The target was an FtsK domain-containing protein from Halobacillus dabanensis.

Target sequence: MNKYFQKKVDHELFIIDPKRTDVYQMAKFTIGIDHTADKTNSINLIKQFHDRMKKRQNELQEYFKSNRNKTYKDAGLPALFMLIDEFGALRESWKTLAKKERDEVDSILSDVAFMGRQLGCILWVATQQMNAQTMPTAIREQLVLKIALGDSDEQTYRTLFSSGVEIPPVLFTAGQGIYSYPGLAGTEKPRLLTVPYCSFLN

Starting nanobody, numbered sequentially like the target: QVQLVESGGGLVQAGGSLRLSCAASGIDGFLPMMAWYRQDPGKQRALVARILLGSSTYYDDSVKGRFTISRDNAKNTVHLQMNSLKPEDTAVYYCNAQRSRRGDDYWGQGTQVTVSS

A model of the two together, with the target as the first chain:
């Protein structure tokens, strides 16, 4: 009996909301306090997520020897997602740390971004601006699905998509933008996107 | 443009030690993954050890406990400390690096390691 229900995949969600918005309070009740962070415990939660990834790497080591092109999904494991809202604000809060500590956090995020798709430990990062100060190249180059919503400045478009990207000559409103997902359809140009408006999250 | 230059290979008696080093140049920023491969005659290159920017490591079972991979992120340099060497460790060792999971690999020229009995 439990075999049938044990085959269901229970994905886990971790949320960092550095400004303690309504999202923070809702997440505490829905995904739990041990999966939710603000500014002050964000680094601890990032380290916990990285530890989960390292444990999974060890768990799947033998599987990948015989299954080199496979991922955590093929091994029947659930995904772990970490959503980091307002990443620029979060990184600004880290400026009071010693350089060694900042470099350590950046290295952890780079490892998660590099290995996460294969291991099912996936970063979702939201920020108002994307530049070298807010997102190091080593992390940014690992992010495959890239979305810009609303009217963004030219620096953000070039950092997110590349310096040679053509930006459609349209003004975007809330929920409109462009995306790039190179593993899908093989398109070299960003495509238009419209996302649903979700009033209960405001 | 990215160049990987290995050093530290050579001849050593069984039970001895060698330290391989590989320095990357021609890159702005850090390499997320650096690794050592070996190649036996007539075979494909096989992964020996890999280290990520955040120091997560992987070792082939045949070298666990004997070899240690390490990196200096500021210099984009990777090292392989090879202890308790055996004649079967004899091979050409190659430095490898990746800038992204989807990007091309970069390879060094190879360095010969020979372990005499």
């Amino acid at each position: 009996m439990n075999k049938y229900f044990q085959k269901k995949v229970d994905h886990e969600l971790f949320i960092i909301d550095p400004k303690r918005t309504d999202v923070y309070q809702m997440a505490k009740f829905t995904i739990g306090i041990d999966h939710t962070a603000d500014k002050t415990n964000s680094i601890n939660l990032i380290k916990q997520f990285h530890d989960r990834m390292k444990k999974r790497q060890n768990e799947l080591q033998e599987y990948f020897k015989s299954n080199r092109n496979k991922t955590y999904k093929d091994a029947g494991l659930p995904a772990l997602f970490m959503l980091i809202d307002e990443f620029g604000a979060l990184r600004e809060s880290w400026k009071t740390l010693a350089k060694k500590e900042r470099d350590e956090v950046d290295s952890i995020l780079s490892d998660v971004a590099f290995m996460g798709r294969q291991l099912g430990c996936i970063l979702w990062v939201a920020t108002q601006q994307m530049n070298a100060q807010t997102m190091p190249t080593a992390i940014r180059e690992q992010l495959v699905l890239k979305i810009a919503l609303g009217d963004s400045d030219e620096q953000t478009y070039r950092t997110l998509f590349s310096s040679g990207v053509e930006i459609p000559p349209v003004l975007f409103t809330a929920g409109q933008g462009i995306y790039s997902y190179p593993g899908l359809a093989g398109t070299e140009k960003p495509r238009l996107l419209t996302v649903p408006y979700c009033s209960f999250l405001n | 443009q990215v160049q990987l230059v290995e050093s530290g290979g050579g001849l050593v008696q069984a039970g001895g030690s060698l330290r391989l080093s590989c320095a990357a140049s021609g890159i702005d920023g850090f390499l997320p993954m650096m690794a050592w491969y070996r190649q036996d005659p007539g075979k494909q290159r096989a992964l020996v050890a890999r280290i990520l920017l955040g120091s997560s490591t992987y070792y082939d079972d045949s070298v666990k406990g004997r070899f240690t991979i390490s990196r200096d992120n500021a210099k984009n340099t990777v090292h392989l400390q090879m202890n308790s060497l055996k004649p079967e460790d004899t091979a050409v060792y190659y430095c490898n690096a990746q800038r992204s999971r989807r990007g091309d690999d970069y390879w060094g020229q190879g360095t010969q390691v020979t372990v005499s009995s």

Every structure described here, and every rise, fall or tie in binding, was computed rather than measured.

The first candidate carried R102G, and its predicted affinity held about steady against the parent, the best design so far. In CDR3, R102 had rested against the target's V144, whereas glycine made no lasting contact. Hydrogen bonds appeared elsewhere, from binder S56 and D61 to target H50 and Q61 respectively, and may have offset the loss. The starting design remained the parent.

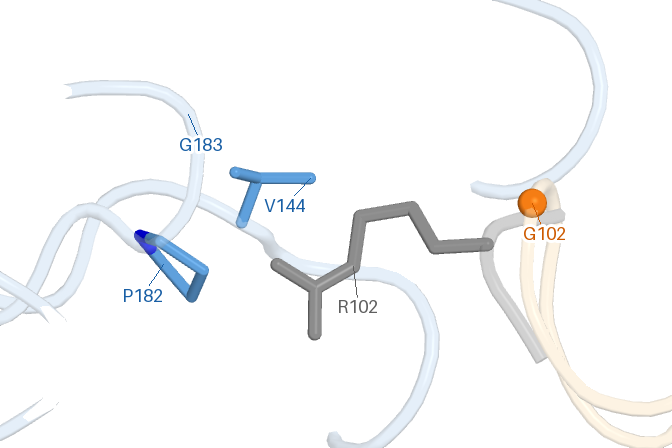
R102G near target V144, P182 and G183, with the old side chain in gray, the new one in orange and target residues in blue. Only one of the repeated predictions is pictured each time, with dashes for its possible hydrogen bonds; the text goes by what most predictions agree on, which may be fewer bonds.

The predicted affinity of the S55K candidate came out about even with the parent's. Serine and lysine at this CDR2 position both only grazed the target's acidic D111, so the added positive charge found no salt bridge. Binder R50 and the backbone of T57 gained hydrogen bonds to target Q57, but the replacement was not kept.

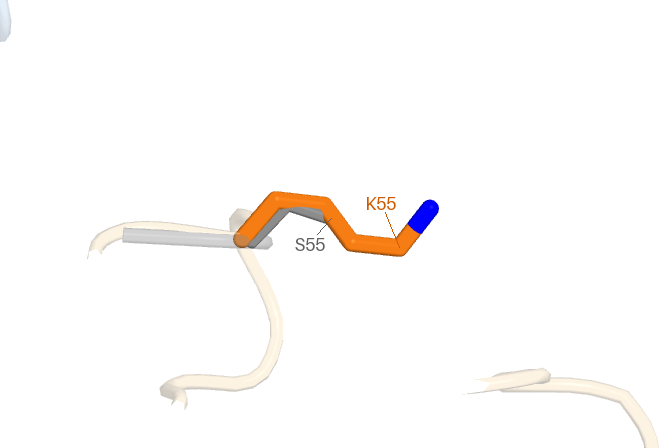
S55K, with no target residue near enough to be drawn.

L52F brought a large loss of predicted affinity and was discarded. In CDR2, L52 had packed against D111, F114 and M115 on a target helix. With phenylalanine, the nanobody could not be placed reliably on the target, which suggested that this partly hydrophobic site was sensitive to the side chain filling it.

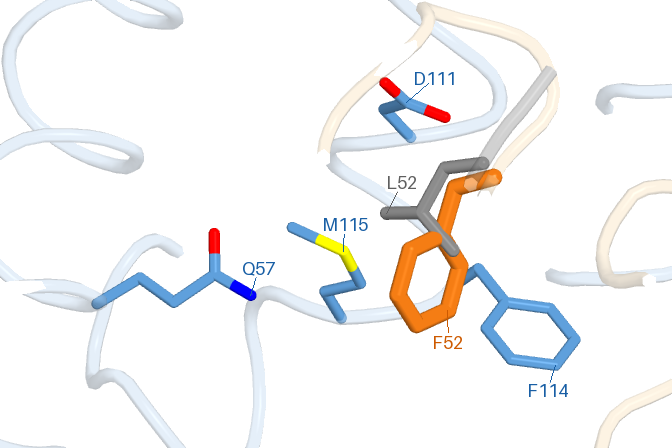
L52F with target Q57, D111, F114 and M115.

For L52Y, the modelled binding was roughly on a par with the parent's. Tyrosine kept the packing on target F114 and M115, while binder F30 gained contact with target D103 and S107. Binder L53 traded its backbone hydrogen bond to target D111 for packing, and binder R101 lost its hydrogen bonds to target Q118 and Q142. Ring size alone therefore could not explain the phenylalanine result, and the contacts left the difference unresolved. Leucine stayed.

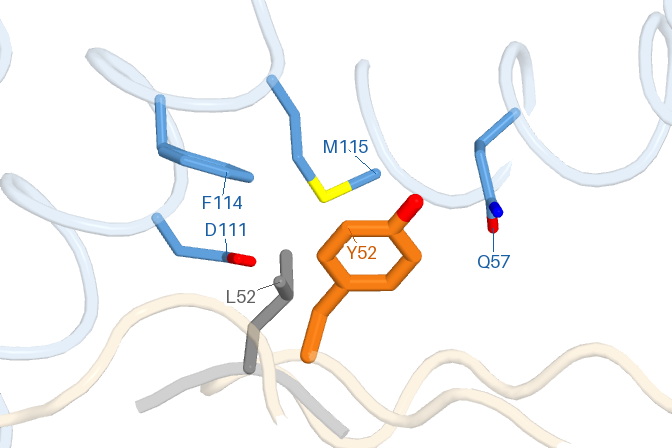
L52Y with target Q57, D111, F114 and M115.

Under F30V, expected affinity hardly moved. This CDR1 phenylalanine had only brushed target A138, and valine made no persistent contact, so the ring probably contributed little. The parent was retained.

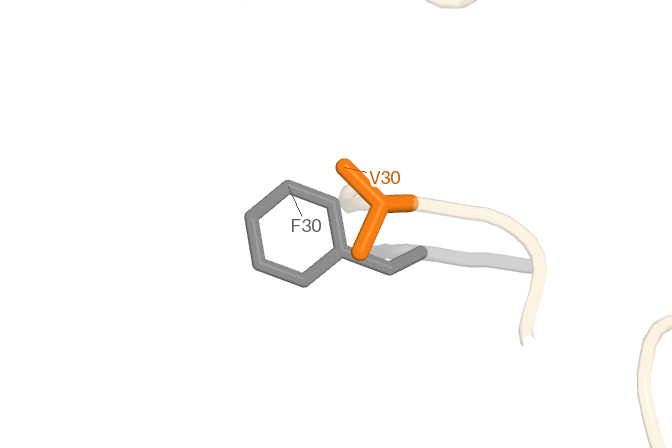
F30V, with no target residue within drawing range.

A candidate combining R50M and L52F came out far behind the parent in predicted affinity and was dropped. In CDR2, R50 had lain lightly against target Q57 and M115, close to the patch covered by binder L52. No dependable complex emerged, and since L52F had done the same alone, the methionine's effect could not be judged.

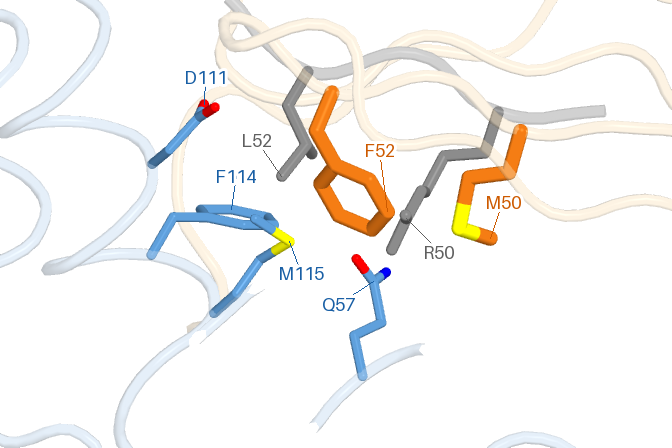
R50M and L52F with target Q57, D111, F114 and M115.

S55G together with R102S gave approximate parity in predicted affinity. Binder G55 formed a backbone hydrogen bond to target D111, while binder S102 gave up the arginine's packing on target V144. These changes may have cancelled, or both may have been minor. Neither replacement was carried forward.

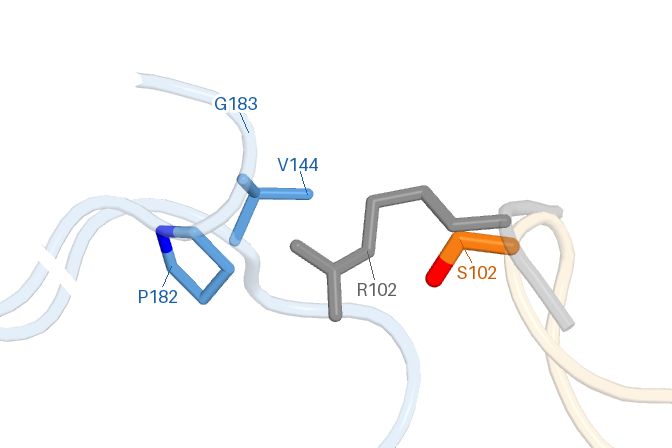
R102S with target V144, P182 and G183.

When R50V was examined, the result was a loss of predicted binding relative to the parent. The arginine's contacts with target Q57 and M115 had been slight, yet the valine candidate had no well-defined bound position. A long, polar side chain may have supported the site in ways those contacts did not reveal. R50 was kept.

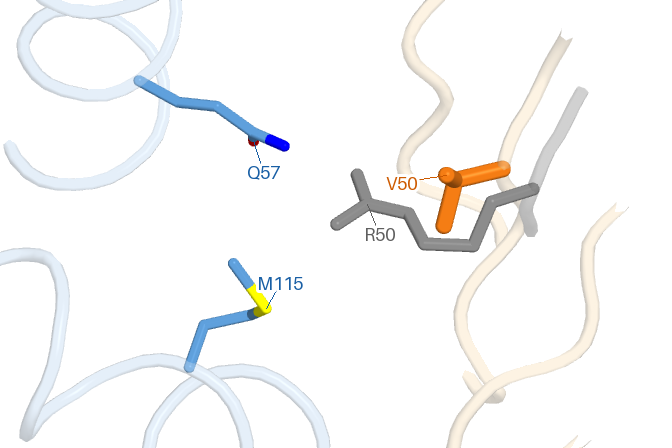
R50V with target Q57 and M115.

With L53D and Y58Q, both in CDR2, predicted affinity fell sharply. L53 had packed on target S107 and S110 and hydrogen-bonded through its backbone to target D111, while Y58 had leaned on target Q61. The candidate could not be positioned with confidence and was set aside. An aspartate beside D111 might have been repelled, but the two replacements were not tested separately.

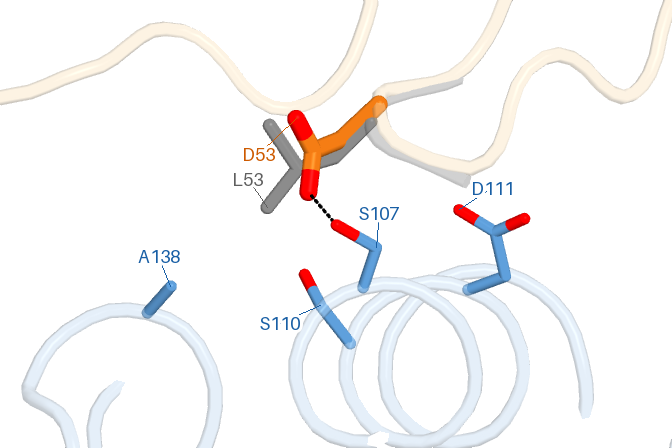
L53D with target S107, S110, D111 and A138.

The R101S candidate finished about level with the parent in computed affinity. This CDR3 arginine had packed on target F114 and M115, with hydrogen bonds to Q118 and, through its backbone, Q142. Serine retained only the F114 contact. Why losing so much cost so little was unclear, a reminder that a well-connected residue need not be essential. The parent stood.

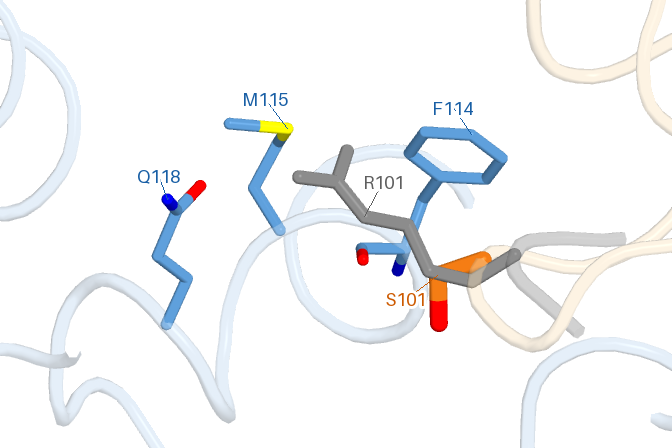
R101S with target F114, M115 and Q118.

R102T left predicted affinity essentially unchanged and was not adopted. Like glycine and serine before it, threonine lost touch with target V144. Binder position 102 thus appeared to add little by reaching that loop.

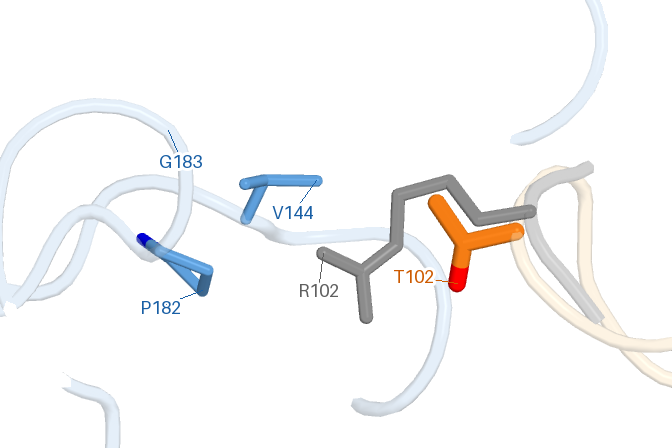
R102T with target V144, P182 and G183.

For G54P paired with S55K, modelled binding was far weaker than the parent's. The backbone of binder G54 had hydrogen-bonded to target D111. Proline lacks an amide hydrogen and restricts backbone shape, either of which could have disrupted this CDR2 turn. Because S55K alone had been neutral, proline was the likelier reason that no credible complex formed. The pair was rejected.

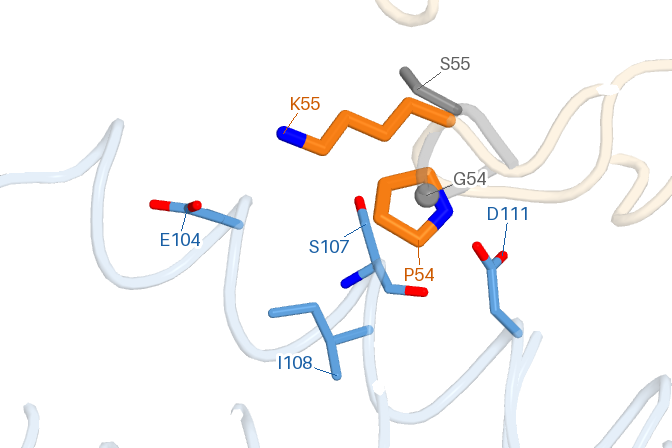
G54P and S55K laid onto the parent's pose, with target E104, S107, I108 and D111.

Under L53D and Y58D, expected affinity dropped steeply. Acidic groups replaced the binder side chains that had packed on target S107, S110 and Q61, and no reliable binding arrangement was found. The shared L53D again raised the possibility of repulsion from target D111, though a contribution from position 58 could not be excluded. The parent was unchanged.

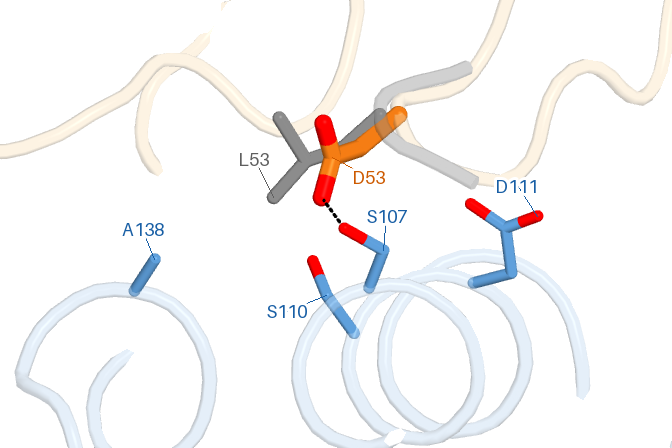
L53D with target S107, S110, D111 and A138.

The candidate bearing Q98K and S100T roughly matched the parent in predicted affinity. In CDR3, lysine loosened position 98's contact with target F114, while threonine packed on target E141, which serine had only skimmed. Binder R101 also gained packing on target Q118. This looked like an even exchange, and neither replacement was kept.

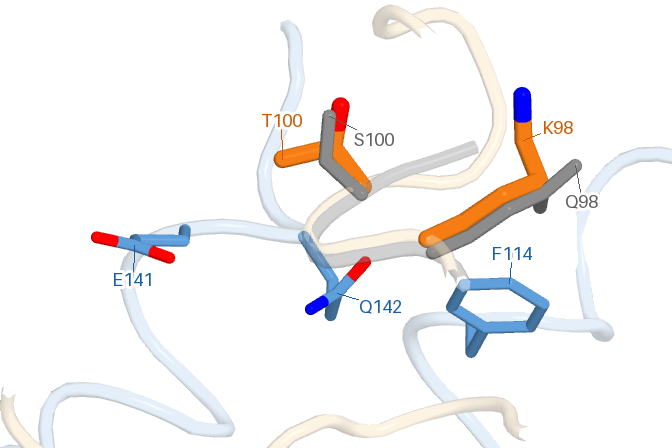
Q98K and S100T with target F114, E141 and Q142.

P32A with S55R produced a large gain in predicted affinity. In CDR1, alanine kept the proline's contact with target F114 but lost that with Q142, and binder R55, like the serine, scarcely reached target D111. The new hydrogen bonds lay elsewhere: binder R50 to target Q57, and binder S56 to target H50 and D111. The nanobody may have settled more favorably against the helices, but neither replacement could be credited alone. This candidate became the parent.

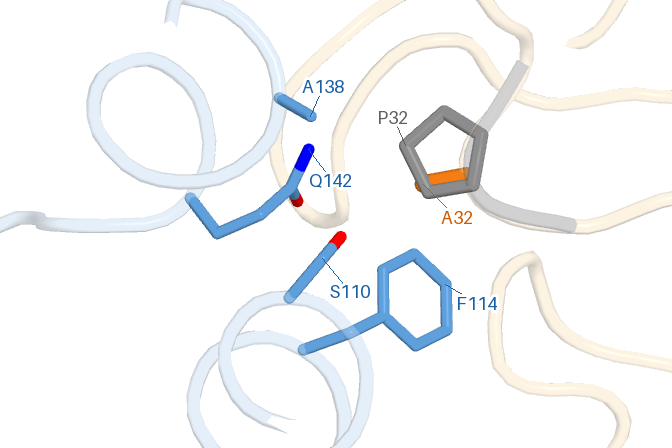
P32A with target S110, F114, A138 and Q142.

Y58L, made on that new parent, yielded a gain in modelled binding. Tyrosine had packed on target Q61, whereas leucine lay against both Q57 and Q61, perhaps fitting better along the hydrocarbon parts of these glutamines. Binder S56 lost its hydrogen bonds to target H50 and D111 and packed on K54 instead, apparently an affordable trade. The replacement was carried forward.

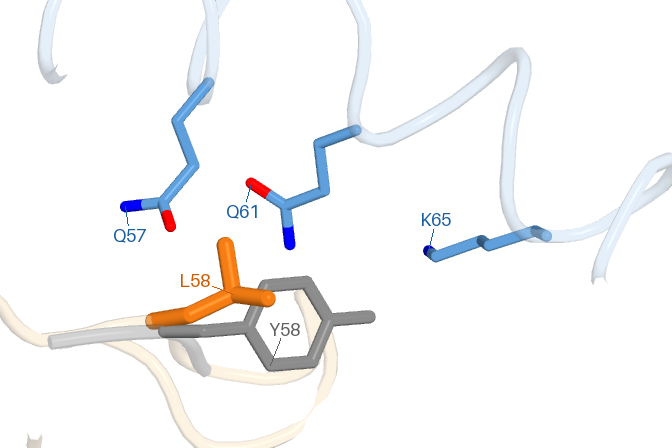
Y58L with target Q57, Q61 and K65.

Under S56M, predicted affinity went up relative to the parent containing L58. Serine at this CDR2 position had packed only on target K54. Methionine spread across target M53, K54 and Q57, and its backbone restored the hydrogen bond to D111. Binder R50 also packed on target M115, and framework K64 hydrogen-bonded to target Q61. The longer, flexible, nonpolar side chain probably covered surface that serine could not reach, and it was kept.

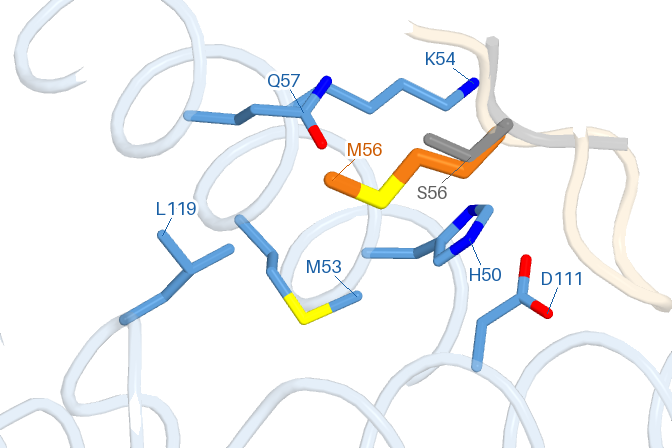
S56M with target H50, M53, K54, Q57, D111 and L119.

The best design overall carried P32A, S55R, S56M and Y58L. It had a confidently modelled interface and was predicted to bind far better than the starting nanobody.

Final sequence: QVQLVESGGGLVQAGGSLRLSCAASGIDGFLAMMAWYRQDPGKQRALVARILLGRMTLYDDSVKGRFTISRDNAKNTVHLQMNSLKPEDTAVYYCNAQRSRRGDDYWGQGTQVTVSS

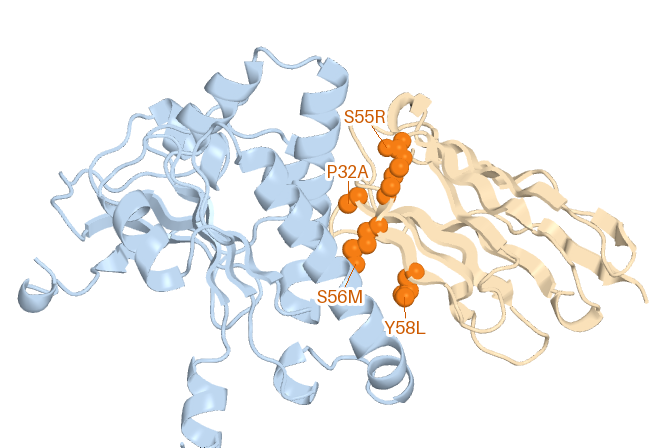
The final complex, with the target in pale blue, the binder in pale orange and side chains that differ from the start as orange spheres.

For this target, the predictions favored an interface carried largely by CDR2. Nonpolar binder side chains covered the helices: L52 on target F114 and M115, L53 on S107, M56 on M53, K54 and Q57, and L58 on Q57 and Q61. The backbone at binder positions 53, 54 and 56 hydrogen-bonded to target D111, and binder R50, worth preserving, bonded to target Q57. Binder A32 and M33 added packing on target F114, with A32 and R55 supported only as a pair. Binder D61 and R99 formed salt bridges with target K65 and E141 respectively, though neither was varied, while binder positions 30, 101 and 102 tolerated smaller residues. The predictions argued against phenylalanine at binder position 52 and valine at 50 and, less directly because they were tested only in combinations, against proline at 54 and aspartate at 53.